Client: What surface does this minibinder cover on its target, a YlxR family protein from Candidatus Stercoripulliclostridium?

Target: MYTPERMCAVCRKRLPKEKLLRIAVNSDGVRVDFSGKLQGRGAYLCKDSACIDKCIKKRMLERILKTEVPSQIYETLQSVRNGQEKAE

Starting binder: MTARELINLVFKEDFPDKSDKEIDNMVDVDLVMQFEEEYGSSNLSFDELFNAAKEMAKYYIADWQ

The predicted pose of the binder on its target:
């Protein structure tokens, strides 16, 4: 069965999209899309702490999405990263 | 022509009532990056690239319908 792959905007690795975190931009702003069903332009990140940490440290989302990104989005990424560390 | 411009044309074919700006906001960054990786150095004609972009974009377009 074919599973759509997406590319991480940080490391450029191709993974099945359920292994990636989506960040979506729509008329309401930027949101982390945990469901995969939010409408809008999206970019994907590995759930690996290395990609998340790099994205946060370098504030890569503004360049990737070409829009202003509230600091709350990066705080949400930090929370995802903290959850991944505890689960590992 | 950039990969994003080509893919935007592909989306426009399926969403002719949407403005160019609306189309640009529908096209995921991921799709543009994958197309560039796959076809960025190819010697394909415009028609071949357009058809390749349509095939690559079909599941993205279906998500909007």
């Amino acid at each position: 069965m074919y599973t759509p792959e997406r590319m991480c905007a940080v490391c450029r690795k191709r993974l099945p999209k359920e292994k990636l975190l989506r960040i979506a931009v729509n008329s309401d702003g930027v949101r982390v899309d945990f469901s995969g069903k939010l409408q809008g332009r999206g970019a994907y990140l590995c759930k690996d702490s290395a990609c998340i940490d790099k994205c946060i440290k370098k504030r890569m989302l503004e360049r990737i999405l070409k829009t202003e990104v509230p600091s709350q989005i990066y705080e949400t990424l930090q929370s995802v990263r903290n959850g991944q560390e505890k689960a590992e | 022509m950039t990969a994003r411009e080509l893919i935007n044309l592909v989306f426009k074919e399926d969403f002719p009532d949407k403005s160019d700006k609306e189309i640009d906001n529908m096209v995921d960054v991921d799709l543009v990056m994958q197309f560039e990786e796959e076809y960025g150095s190819s010697n394909l004609s415009f028609d071949e690239l357009f058809n390749a972009a349509k095939e690559m974009a079909k599941y993205y377009i279906a998500d909007w319908q």

Consultant: A largely basic face, including the target's R6, M7, R14 and R22 and the stretch from R41 to Y44. The binder's D28, D30 and E38 pair with arginines there, while its V29 rests against the target's R41 and I64. All structures and outcomes here come from evaluating computer models, not from measurement.

Client: How does a binder mutant with D30N, Q34L and Y60W fare?

Consultant: It comes out behind the start in the prediction, with no dependable placement. D30N removes the charge paired with target R6, and the other swaps alter contacts with target M7 and R6. Any of them could be responsible.

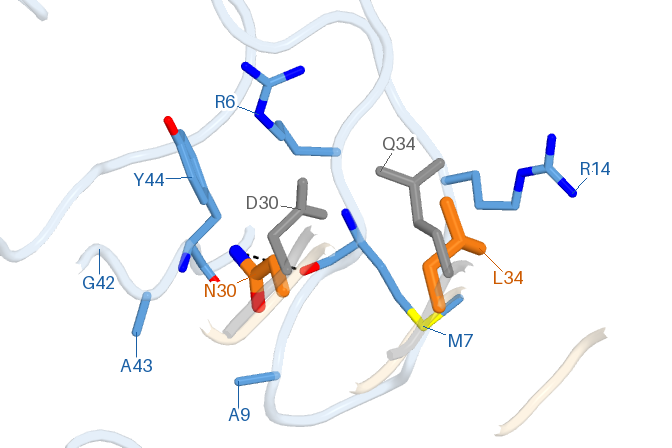
D30N and Q34L near target R6, M7 and Y44, with old side chains gray, new ones orange and target residues blue. Each close-up shows one of several predicted models, with close polar atoms joined by dashes; the text follows the consensus of the predictions, so the two can differ.

Client: What about E38W, Y60D and W64Y?

Consultant: The prediction puts it about level, so the start remains the incumbent. The original residues touch target R14, R6 and Q39 respectively, but the mutant's position is too uncertain to explain the tie.

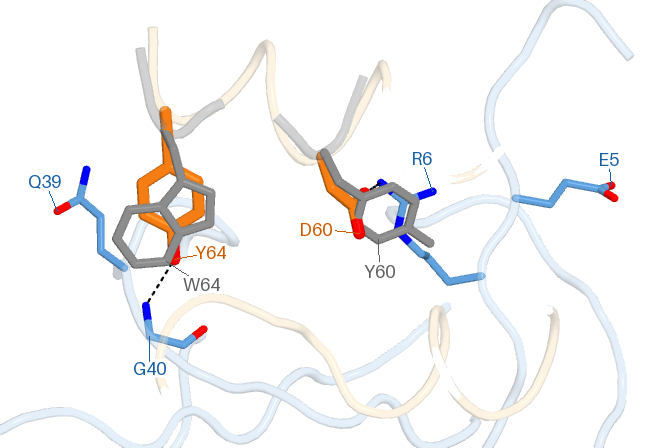
W64Y and Y60D with target E5, R6 and Q39.

Client: And V29Y, M33A and E37M, all in the third helix?

Consultant: This mutant comes out ahead in the prediction and becomes the incumbent. Y29 keeps valine's backbone hydrogen bond to target G42, trades target I64 for V25, A43 and L65, and hydrogen bonds to the L65 backbone. A33 gives up most of methionine's contact, and M37 only grazes the target. Binder D28 also switches from target R22 to R6, and binder E38 loses target R14. The tyrosine's reach may help, but no swap is isolated.

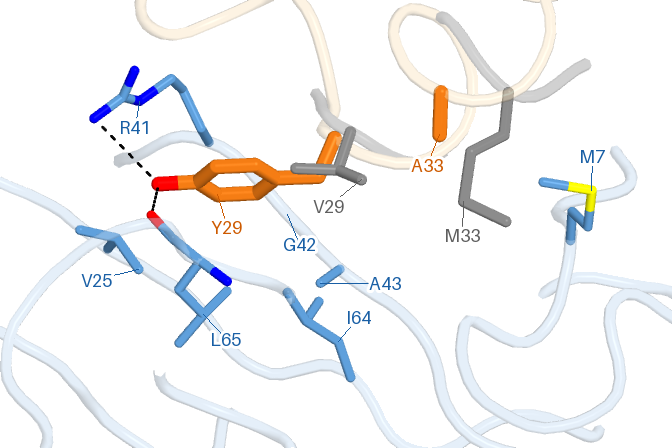
V29Y and M33A with target M7, V25, R41 and L65.

Client: With those kept, what does D63Y do in the fourth helix?

Consultant: It falls far behind in the prediction. Binder D63 lies against target P4 and forms salt bridges with target R6 and K17. Tyrosine has no charge to offer them, which may be why no convincing arrangement emerges.

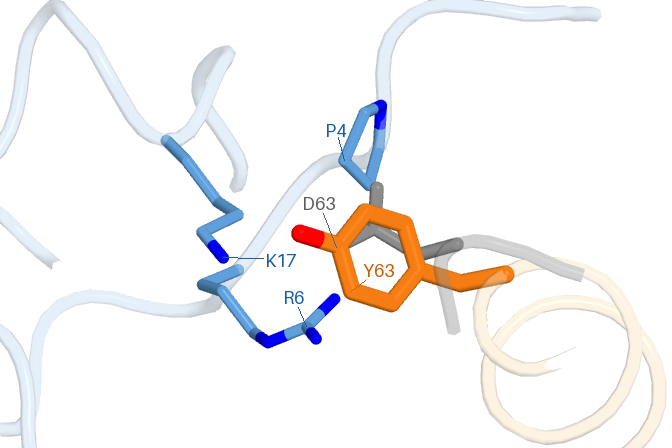
D63Y beside target P4, R6 and K17.

Client: And D63W?

Consultant: Also far behind in the prediction, with no reliable fit. Another neutral ring seems a poor replacement for an acid between positive charges.

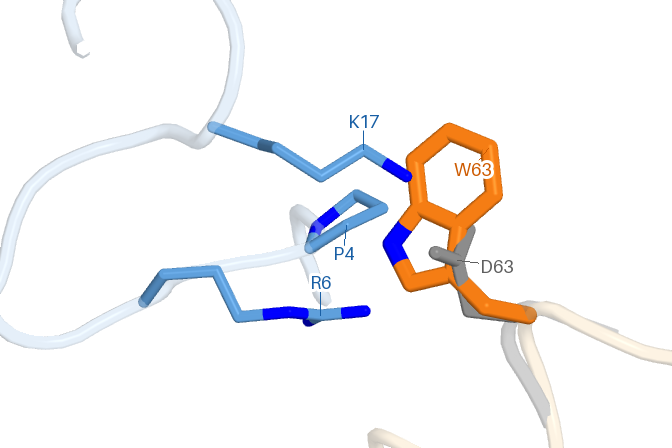
D63W, overlaid on the earlier design's pose, with target P4, R6 and K17.

Client: What happens with Y29W?

Consultant: The prediction leaves it far behind. Tryptophan may be too wide for the tyrosine's space between target V25, R41 and L65, though its placement is too doubtful to show that.

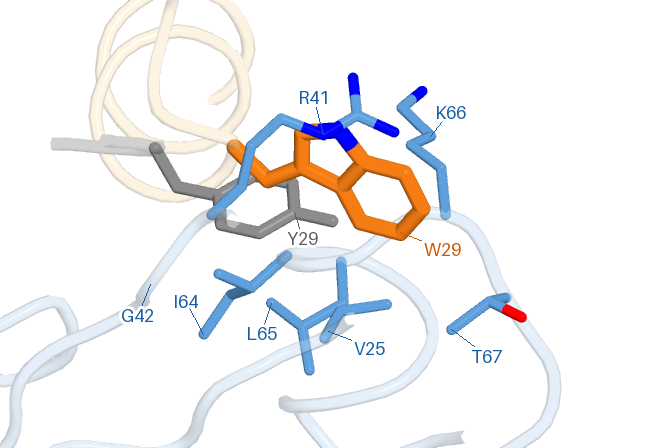
Y29W among target V25, R41 and L65.

Client: How about D63E?

Consultant: It comes out far ahead in the prediction and is the new incumbent. Its partners are still target P4, R6 and K17, so the contacts alone don't explain the gain. Glutamate keeps the charge and is a carbon longer, which perhaps lets it reach them with less strain.

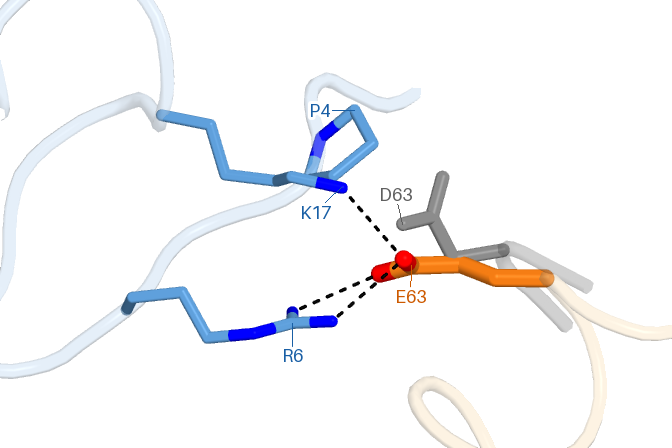
D63E with target P4, R6 and K17.

Client: From there, what of D28N, Y29F and Q34R?

Consultant: Far behind in the prediction, and not reliably docked. Loop residue 28 loses the charge that pairs with target R6, and position 29 loses its hydroxyl. Arginine replaces a glutamine that hydrogen bonds to target R14, inviting repulsion. Their effects can't be separated.

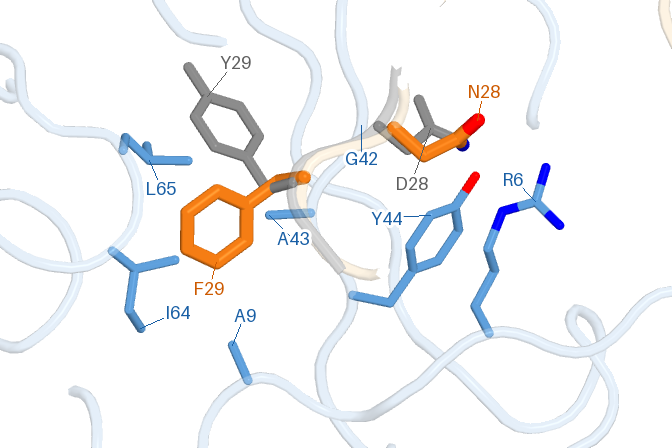
Y29F and D28N, overlaid on the earlier design's pose, near target R6, G42 and L65.

Client: And D28N, Y29P and D30G together?

Consultant: That mutant also lands far behind in the prediction, without a settled position. The original trio holds the backbone of target G42 and M7. Proline cannot donate a backbone hydrogen bond, glycine tends to loosen a helix, and the acids disappear, so several causes are plausible.

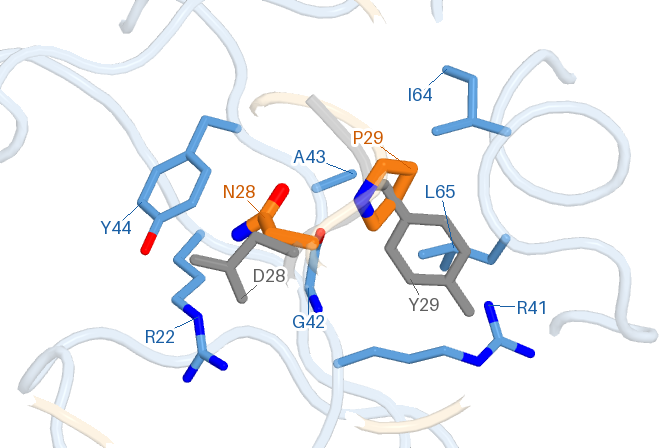
Y29P and D28N near target R22, R41 and G42.

Client: What does D30S do alone?

Consultant: It comes out far behind in the prediction, and the placement becomes uncertain. In the incumbent, D30 sits against target R6 and M7 and hydrogen bonds to the M7 backbone. Serine is shorter and neutral, so it probably cannot hold that spot as well.

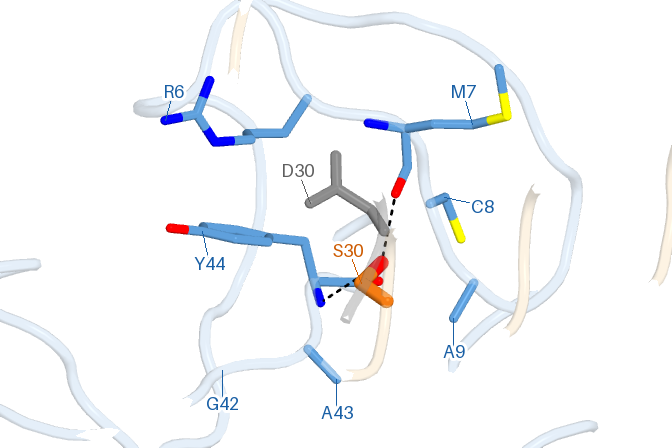
D30S with target R6, M7 and Y44.

Client: How do D28N, D30W and E63D combine?

Consultant: The prediction places them far behind, with no credible fit. Every acid changed here touches target R6. The mutant neutralizes positions 28 and 30 and shortens 63, plausibly undoing that cluster.

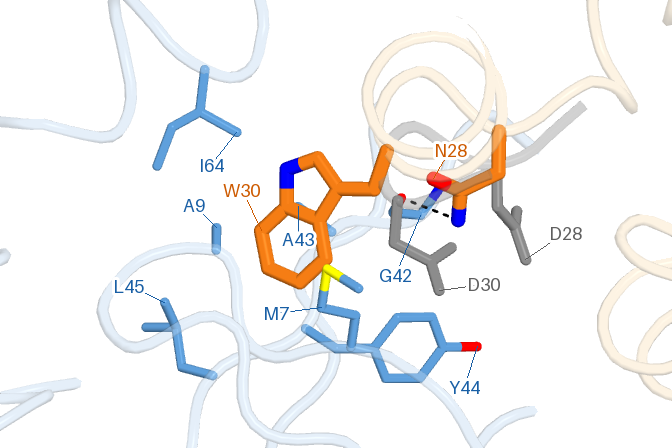
D30W and D28N near target M7, G42 and Y44.

Client: And D24Y, Y29Q and Y60W?

Consultant: Far behind again in the prediction. D24Y, in the second helix, removes the acid paired with target R41. Y29Q gives up the ring by target L65, and Y60W replaces a tyrosine touching target R6 and R14. With the docking unresolved, none can be singled out.

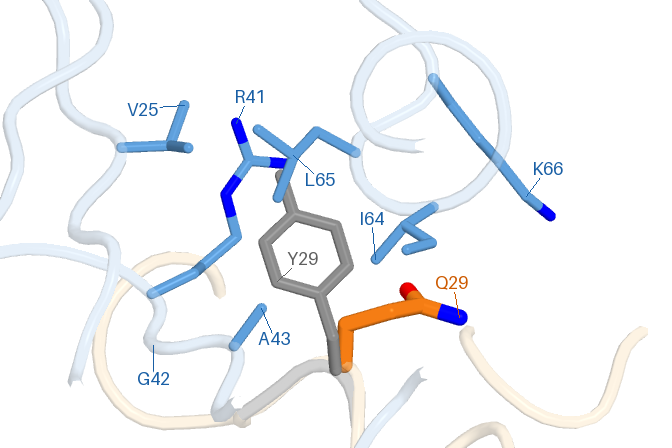
Y29Q, overlaid on the earlier design's pose, with target V25, R41 and L65.

Client: What about Y29I by itself?

Consultant: It comes out about even in the prediction, so tyrosine stays. Isoleucine loses target V25 and the hydrogen bond to L65, yet still touches target R41, G42, A43 and L65 and keeps the backbone bond to G42. That suggests a well-fitting hydrophobic group matters more here than a ring or hydroxyl.

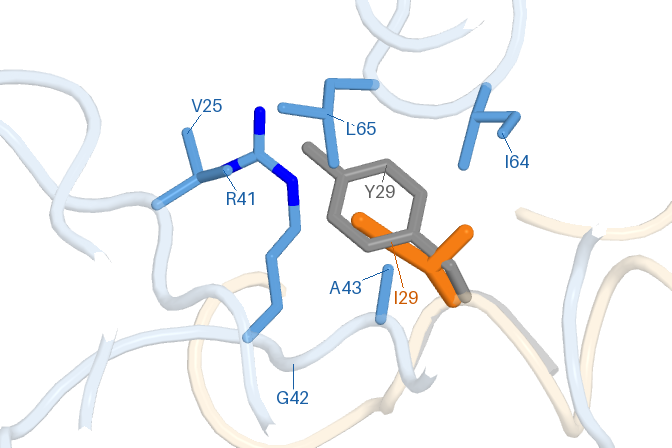
Y29I among target V25, R41, A43 and L65.

Client: And Y29I with E36K and E63D?

Consultant: This one drops far behind in the prediction and lacks a trustworthy placement. Binder E36 has no consistent partner, but lysine adds positive charge against a basic target. Since Y29I is tolerated alone and E63D reverses a large gain, the shorter acid is a likely contributor.

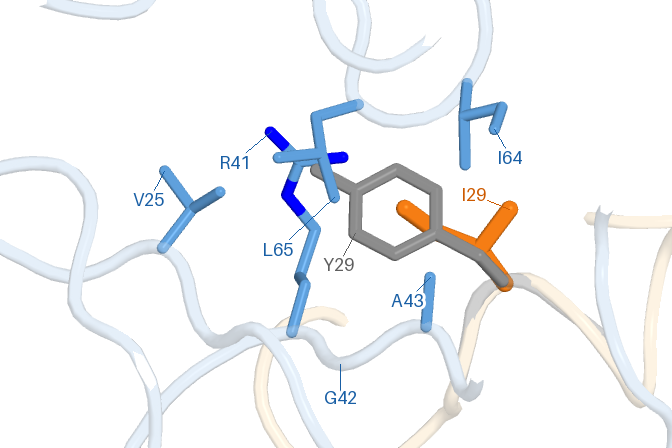
Y29I with target R41, G42 and L65.

Client: What of Y29F, Y60K and E63D?

Consultant: The prediction has it far behind, its position unclear. Besides losing the hydroxyl and shortening the acid, it puts lysine where tyrosine meets target R6 and R14. With those companions, it says little about phenylalanine itself.

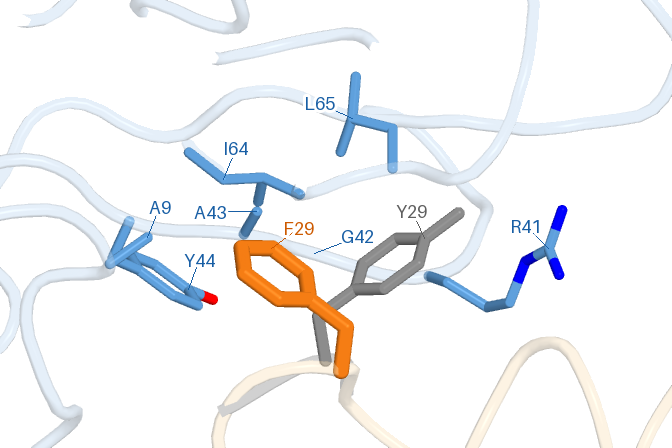
Y29F, overlaid on the earlier design's pose, near target R41, A43 and L65.

Client: How does K21E fare, in the second helix?

Consultant: It comes out ahead in the prediction and takes over as incumbent. The lysine has no regular partner, and glutamate only brushes target S27. Binder N25 gains a hydrogen bond to target R41, while binder Q34 loses its bond to target R14. A more negative binder may simply suit this basic surface.

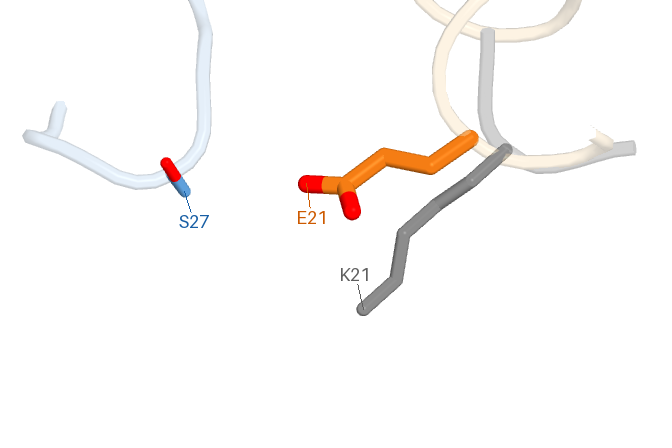
K21E beside target S27.

Client: With that kept, what about D30S, E36G and E63K?

Consultant: Far behind in the prediction, with no clear docking. D30S is costly even alone, E36G removes an acid now paired with target K66, and E63K sets a positive charge by target R6 and K17. Each could contribute.

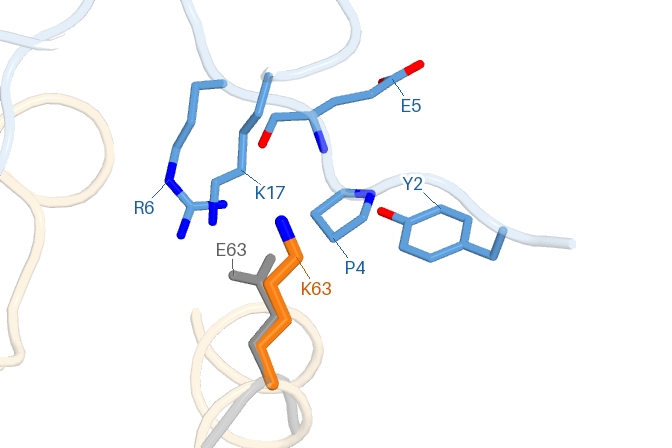
E63K, overlaid on the earlier design's pose, with target P4, R6 and K17.

Client: And N8M, D17N and W64Y?

Consultant: The prediction puts this mutant ahead, making it the incumbent. These positions, in the binder's first helix, a loop and the fourth helix, make no lasting target contact before or after, so contacts don't explain the gain.

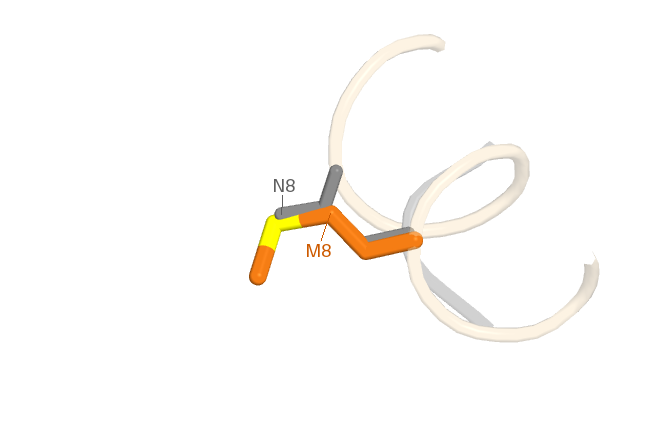
N8M, with no target residue close enough to be drawn.

Client: What about E21M, A33L and E63D?

Consultant: It comes out far behind in the prediction. M21 loses the light touch on target S27, while L33 gains contact with target M7 and R12. D63 keeps the salt bridges to target R6 and K17 but loses P4. The shorter acid is again a suspect, though not isolated.

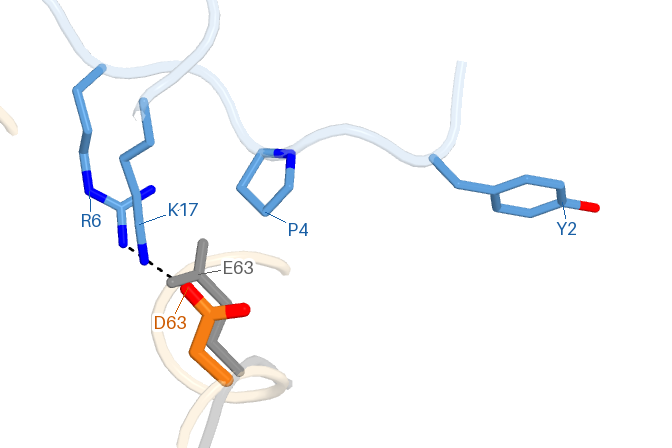
E63D with target Y2, P4, R6 and K17.

Client: Which design is best overall?

Consultant: The one carrying N8M, D17N, K21E, V29Y, M33A, E37M, D63E and W64Y. It is far ahead of the start in the prediction, and its interface is modelled with confidence.

Final binder: MTARELIMLVFKEDFPNKSDEEIDNMVDYDLVAQFEMEYGSSNLSFDELFNAAKEMAKYYIAEYQ

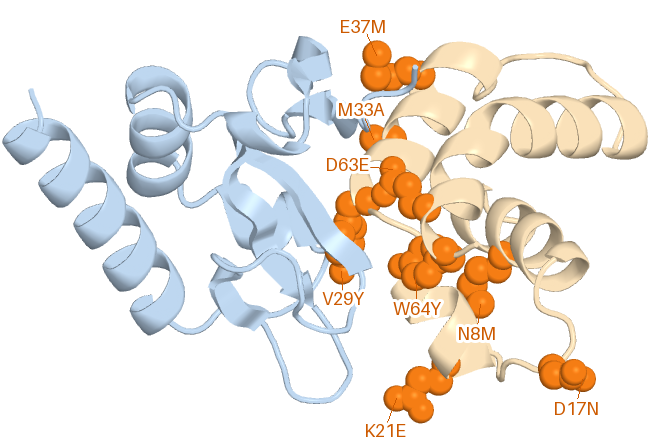
The final complex, with the target pale blue, the binder pale orange and side chains that differ from the start as orange spheres.

Client: So what does this target want from a binder?

Consultant: The predictions favor acids facing its basic residues, with a hydrophobic anchor alongside. At binder position 63 they prefer glutamate, reaching target R6 and K17. At 30 they prefer aspartate over serine, against the target's M7 backbone. At 29, tyrosine or isoleucine fits between target R41 and L65, with the main chain bonded to target G42. Glutamate also beats lysine at the edge, at 21.

Binder D24 and N25 hold target R41, D28 and Y60 meet target R6, M37 covers target M7 and R12, and Y59 touches target Y2, though none of these is tested alone. The predictions argue against tryptophan at 29, aromatic rings or the shorter acid at 63 and, more tentatively, added positive charge facing this surface.